Reading a minibinder interface, one mutant at a time

A tyrosine stands on a helix of the target, a DUF2007 domain-containing protein from Bacteroidota, offering both an aromatic ring and a hydroxyl group. The site around it mixes greasy isoleucine and methionine side chains with several acidic ones. Facing it is a 77-residue minibinder of three helices.

Target sequence: MEEQFVLIATAADIYEGEIIRGMLEENGIEATLINKKDSEFLIGEVEVYVPADQVGQSREILKLHDEE

Starting binder: SKAEQRMAQRIFRILKRVLRDLKNDPNADLDELEQILKEAEEEIKGLEERNRKFLMGYSRGLMRLVNRRREERRAQQ

This is the structural model for those sequences.
Amino acid sequence: MEEQFVLIATAADIYEGEIIRGMLEENGIEATLINKKDSEFLIGEVEVYVPADQVGQSREILKLHDEE
Amino acid sequence: SKAEQRMAQRIFRILKRVLRDLKNDPNADLDELEQILKEAEEEIKGLEERNRKFLMGYSRGLMRLVNRRREERRAQQ
């Protein structure tokens, strides 16, 4: 069985990505980070994915983060 | 309440300092940061649900970063 994952946020670095993941997971949302910020030229961002059926919940949680 | 919000803001400032140290000090004392986070989590548990979930999530993200840095330091040895 395959789960659908949706990009719900991008972060400038792994530090911000792990903060976002922690907030989602504390609220019962399993997040996946894809670190595309690499290496030699430091180009890219950290992407945060959640299951498609939790996108709405994820956005509400991230609104609280942005408002704080 | 205002008292609750002031407590939450104080804790958030502590958490933001931990993040700053992790990002900007490659020699940060990881045991000290972990202790700070554990103490903050005890205070966070006493907060109302909205503040508690926000701050606990933030703190758990920081603990993941401390653990990642600890593993990176082991790999250098």

All structures and binding effects here are computed, not measured. The tyrosine is the target's Tyr15. Every edit is made in the binder, and each mutant is compared with the parent, meaning the best design so far.

We begin with Leu19Phe + Leu22Arg + Met56Ser. In helix 1, Leu19 rests on the target's Tyr15 and Leu22 grazes it, while Met56 in helix 3 lies against the target's Glu26. The predicted outcome is a decline in binding. The mutant has no reliable pose, so there are no new contacts to read. A bulkier ring and a new charge may disturb the fit around Tyr15, and serine gives up most of methionine's reach, but these effects cannot be separated.

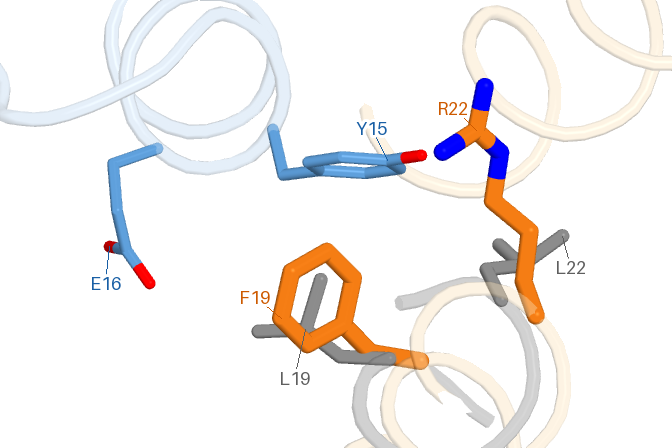
Leu19Phe and Leu22Arg laid onto the parent's pose near the target's Tyr15 and Glu16, with old side chains gray, new ones orange and target residues blue. In every panel, a dashed line is a polar contact in that particular model; the text goes by what most predictions agree on, which may be fewer bonds.

Next is Phe12Met + Arg64Ala. Phe12 in helix 1 only brushes the target's Glu68. Arg64 in helix 3 lies against the target's Glu18 and Arg21 and forms a salt bridge with its Glu25. The predicted effect on binding is favorable, and this mutant becomes the parent. Met12 still brushes Glu68, and Ala64 just reaches Glu18. Removing a positive charge from beside Arg21 may be worth more than the lost salt bridge, though Met12 could also contribute.

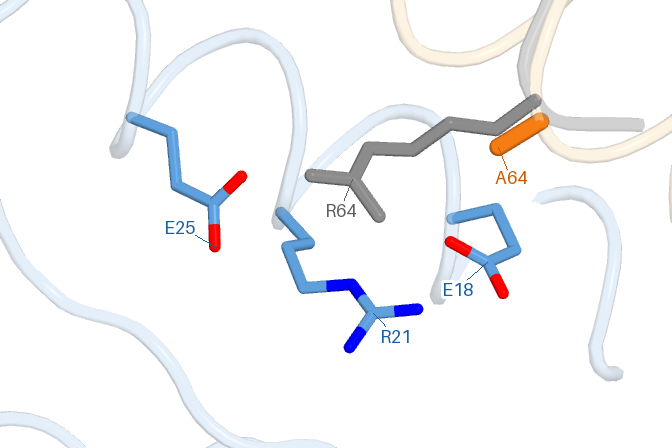
Arg64Ala beside the target's Glu18, Arg21 and Glu25.

Phe54Pro + Ala64Asn + Leu65Tyr alters three places on helix 3. Phe54 sits against the target's Met23 and Glu68, Ala64 is at the edge of its Glu18, and Leu65 nestles among its Ile14, Tyr15 and Glu18. Predicted binding is sharply down, and no dependable pose emerges. Proline removes an aromatic surface and lacks the backbone NH that a helix uses for hydrogen bonding. Tyrosine may also be too large for the space leucine fills. Either could account for the loss.

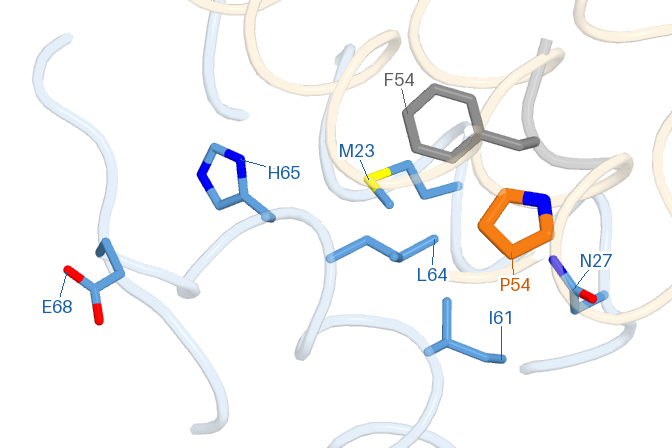
Phe54Pro with the target's Met23, Leu64, His65 and Glu68 among the surrounding residues.

In Gln5Glu + Arg60Lys, the helix 1 glutamine has no lasting target contact, while Arg60 in helix 3 pairs with the target's Glu26. Following these edits, modelled binding is enhanced, and both are carried forward. Glu5 stays clear of the target, and Lys60 keeps the positive charge but only skims Glu26. The contacts do not explain the gain.

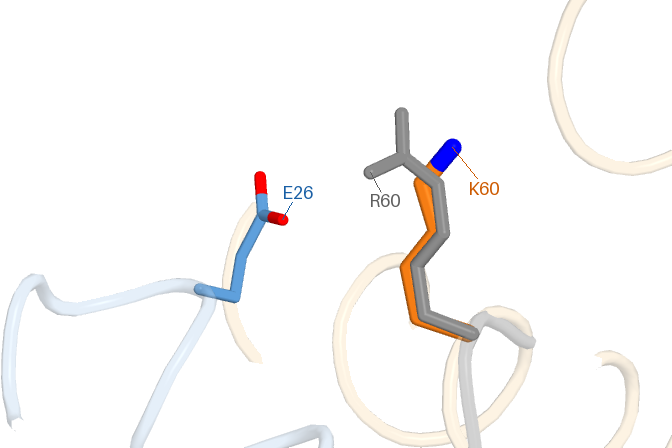
Arg60Lys next to the target's Glu26.

Arg20Ala + Asp21Ala removes two neighboring charges from helix 1, neither in steady contact with the target. The computed outcome is essentially no change in binding, so the parent stays. The alanines make no lasting contact either. Alanine sits comfortably in helices, and these positions appear to ask little more of a side chain.

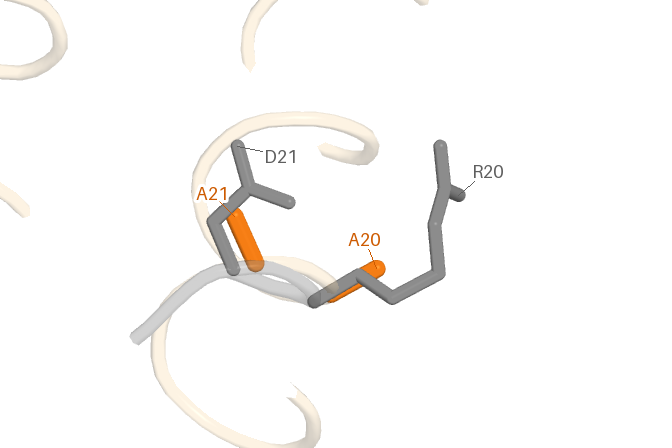
Arg20Ala and Asp21Ala, with no target residue near enough to draw.

Arg50Leu + Lys53Met + Leu62Gln + Arg68Glu runs along helix 3. Arg50 forms a salt bridge with the target's Glu67, Lys53 lightly touches its Glu26 and Asn27, and Leu62 leans on its Ile19. Arg68 lies against the target's Ile14 and pairs with its Glu18, close to its Arg21. The predicted effect is strongly unfavorable, leaving no trustworthy pose. Three positive charges disappear from an acidic site, an acid arrives opposite Glu18, and a greasy contact turns polar. Each is a plausible cost, and none is tested alone.

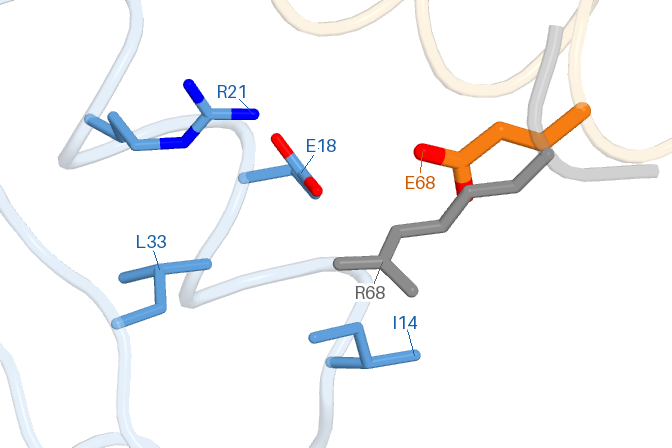
Arg68Glu near the target's Ile14, Glu18, Arg21 and Leu33.

Now consider Leu22Phe + Tyr58Leu + Gly61Arg. Leu22 grazes the target's Tyr15. On helix 3, Tyr58 covers the target's Ile19, and Gly61 lies just off its Glu18, Ile19 and Gly22. The prediction is that binding falls steeply, and the binder cannot be placed with confidence. A glycine facing another glycine lets two helices approach closely, so an arginine here probably has too little room. Losing the Tyr58 ring or enlarging residue 22 may add to the damage.

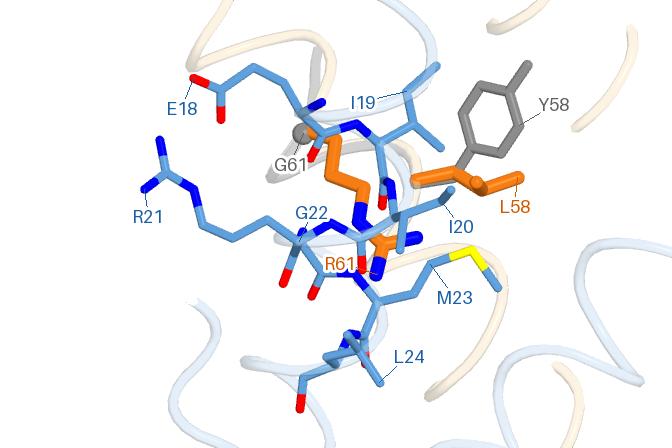
Gly61Arg and Tyr58Leu laid onto the parent's pose, along the target's Glu18 to Leu24.

Lys23Arg + Tyr58Glu involves both contacting helices. Lys23 in helix 1 forms a salt bridge with the target's Asp13 and lies along its Tyr15, while Tyr58 rests on its Ile19. With these edits, predicted binding is greatly reduced, and no convincing pose is found. Arginine preserves the charge at 23, making glutamate the likelier culprit, since it puts an acid against a hydrocarbon side chain. Both mutants that remove Tyr58 fare badly, though each carries other edits.

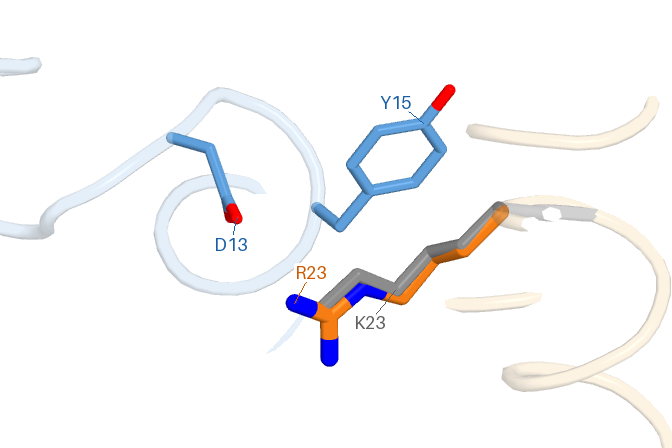
Lys23Arg laid onto the parent's pose beside the target's Asp13 and Tyr15.

Lys53Asp + Lys60Glu reverses two charges on helix 3. Both lysines lightly touch the target's Glu26, and Lys53 also reaches its Asn27. The predicted outcome is a large decline, without a reliable pose. Two acids placed around Glu26 would be expected to repel it. Notice that even a light contact can mark a position where charge may matter, because electrostatic forces act beyond touching distance.

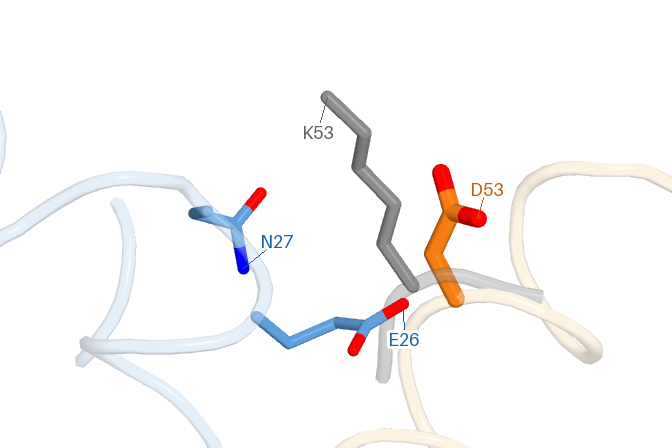
Lys53Asp near the target's Glu26 and Asn27.

Leu22Met + Lys60Arg makes two conservative swaps, at the leucine grazing the target's Tyr15 and the lysine skimming its Glu26. The computed effect on binding is unfavorable. Met22 settles more fully against Tyr15, but Arg60 makes only slight contact with Glu26, and the binder's Arg68 stops packing against the target's Glu18. The new contact may come at the cost of fit elsewhere. Both comparisons at position 60 lean toward lysine over arginine, though neither isolates it.

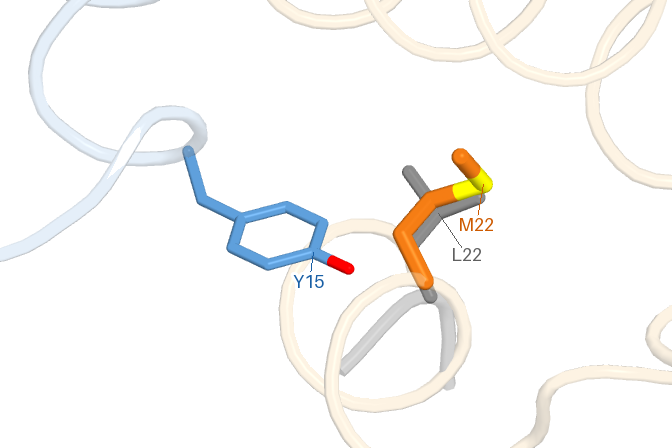
Leu22Met beside the target's Tyr15.

Arg20Ala + Asp21Ala + Leu30Pro + Arg73Ile combines the earlier alanine pair with edits in helices 2 and 3. None of the old residues holds a steady target contact. Predicted binding is up, and this becomes the parent. The new residues also stay off the target. Meanwhile the binder's Lys23 loses its salt bridge to Asp13, its Phe54 loses contact with His65, and its Arg69 loses a hydrogen bond to Tyr15, so the contacts offer no explanation. Since the alanines alone were neutral, Pro30 or Ile73 may be acting through the binder's own fold.

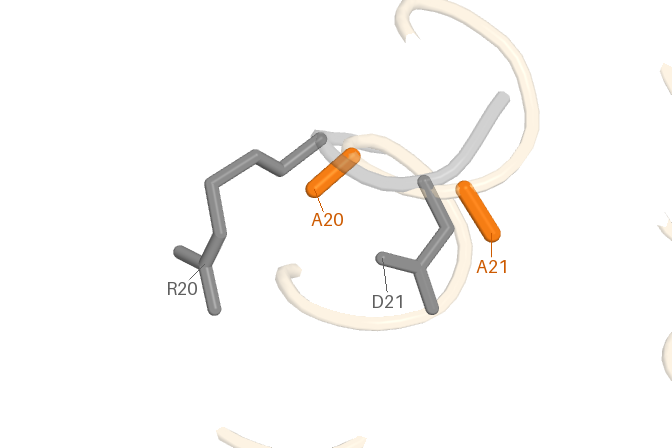
Arg20Ala and Asp21Ala, with no target residue within drawing range.

In Leu19Val + Gly61Asn, the leucine touches both Tyr15 and Ile19 of the target, and the glycine lies close to its Glu18, Ile19 and Gly22. After these edits, modelled binding is much reduced and the pose is uncertain. Valine is shorter than leucine and less suited to a helix, so it may leave a gap. Asparagine adds polar bulk where there seems to be little space.

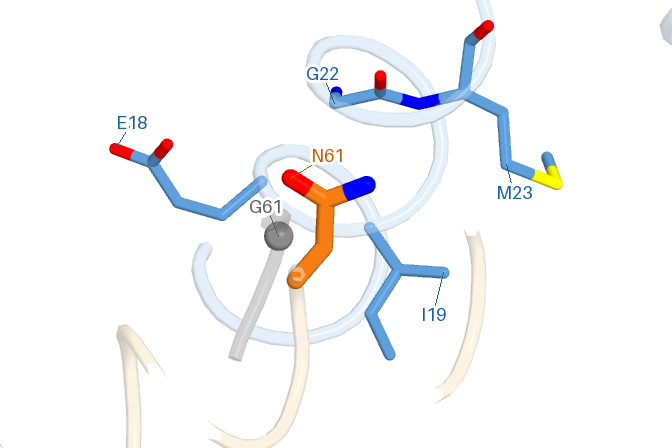
Gly61Asn facing the target's Glu18, Ile19, Gly22 and Met23.

Gly57Ser + Gly61Lys changes two glycines one turn apart on helix 3. Gly57 lies just off the target's Ile19, Gly22, Met23 and Glu26, with Gly61 over the neighboring stretch. The predicted outcome is a severe decline. Yet Ser57 meets Met23 and hydrogen bonds to Glu26, while Lys61 contacts Ile19, Gly22 and Met23 and pairs with Glu26. The catch is that the whole binder shifts. Its Ala8 and Lys16 find the target's Leu64 and His65, but its Phe54, Met56 and Leu62 lose their contacts with Glu68, Glu26 and Ile19, respectively. The added side chains probably push the helix out of its seat, a reading that fits every replacement tried at 61.

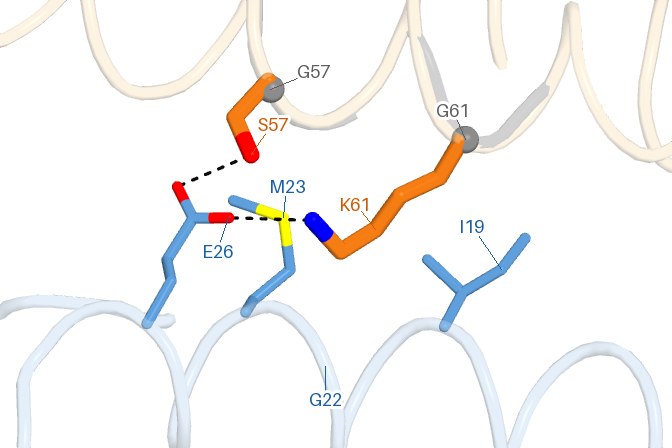
Gly61Lys and Gly57Ser, with the parent laid onto the new pose, near the target's Ile19, Gly22, Met23 and Glu26.

Glu5Gln + Ala20Arg + Ala64Arg + Ile73Arg restores four starting residues. Of those replaced, only Ala64 steadily touches the target, resting on Glu18. The computed effect is unfavorable. Arg64 regains its salt bridge with the target's Glu25 and again crowds its Arg21, while the other three remain out of contact. This agrees with the earlier suggestion of repulsion, although the distant edits may share the blame.

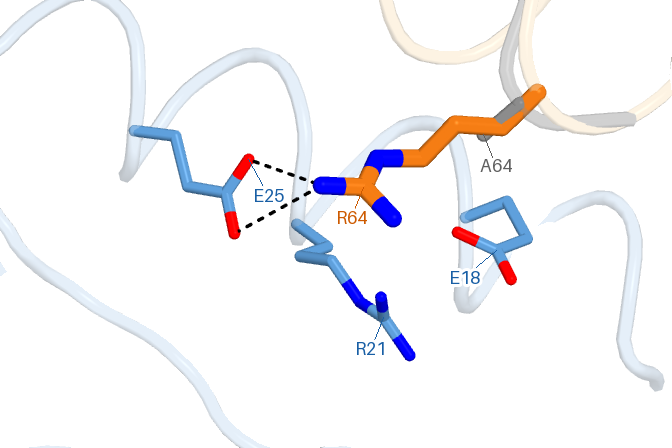
Ala64Arg beside the target's Glu18, Arg21 and Glu25.

Lys2Pro + Glu41Gln + Arg50Gly places one edit in each helix. Lys2 and Glu41 have no steady target contact, and Arg50 by now only brushes the target's Leu64. Predicted binding is up, and the mutant becomes the parent. None of the new residues keeps a target contact, so the cause is unclear. We can infer that the starting salt bridge from Arg50 is dispensable.

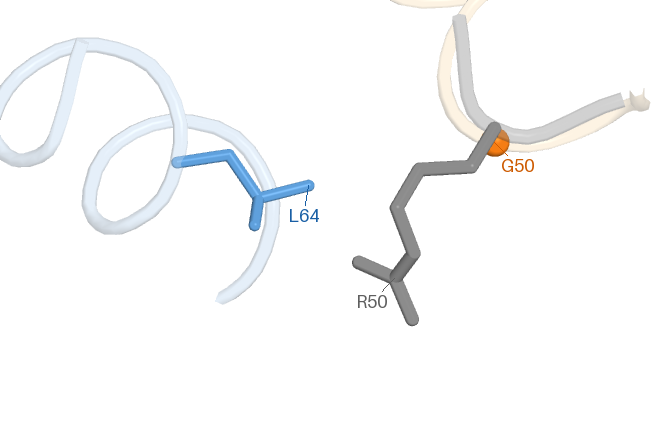
Arg50Gly near the target's Leu64.

Leu19Tyr + Leu62Phe puts rings in place of two leucines. Both rest on the target's Ile19, and Leu19 also meets its Tyr15. With these edits, predicted binding is greatly reduced, and no credible pose remains. The rings probably overfill a closely fitted patch. Phenylalanine, valine and tyrosine at 19 have all appeared in poorer mutants, hinting that leucine's shape matters, though each came with other edits.

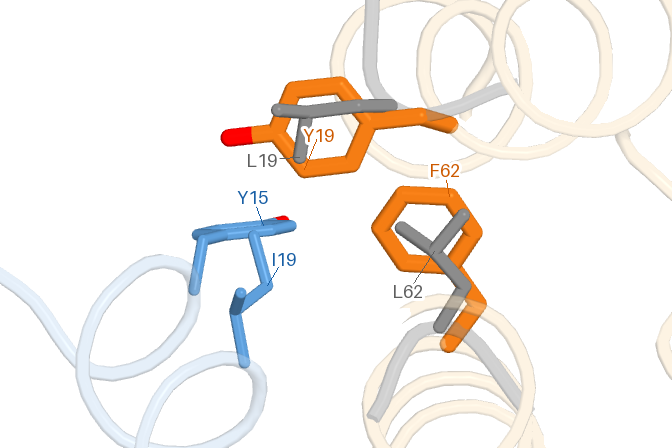
Leu19Tyr and Leu62Phe around the target's Tyr15 and Ile19.

The best design overall carries Lys2Pro + Gln5Glu + Phe12Met + Arg20Ala + Asp21Ala + Leu30Pro + Glu41Gln + Arg50Gly + Arg60Lys + Arg64Ala + Arg73Ile. It is predicted to bind far better than the start, with a confidently modelled interface.

Final binder: SPAEERMAQRIMRILKRVLAALKNDPNADPDELEQILKEAQEEIKGLEEGNRKFLMGYSKGLMALVNRRREEIRAQQ

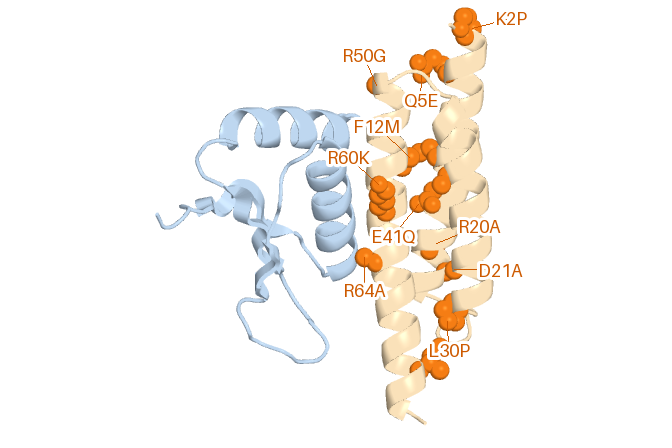
The whole final complex, with the target pale blue, the binder pale orange and side chains that differ from the start as orange spheres.

What does this target want? The predictions favor keeping the original greasy contacts: binder leucines at 19, 62 and 65 and tyrosine at 58 over the target's Ile14, Tyr15 and Ile19, with Lys23 alongside Tyr15. They favor an aromatic Phe54 against the target's Met23, Leu64, His65 and Glu68, and glycines at binder positions 57 and 61, where the helices come close. Positive charge suits the target's acids: the binder's Lys60 pairs with Glu26 in the final model, with Lys53 and Met56 also touching that residue, and Arg68 pairs with Glu18. Position 64 appears to do better small and neutral beside the target's Arg21.

The predictions disfavor acids facing Glu18 or Glu26, polar groups on the target's Ile19, resized leucines, proline at 54 and bulk at the glycines. Because the edits came in groups, these preferences are inferences, and some of the predicted gain comes from residues that make no steady contact with the target.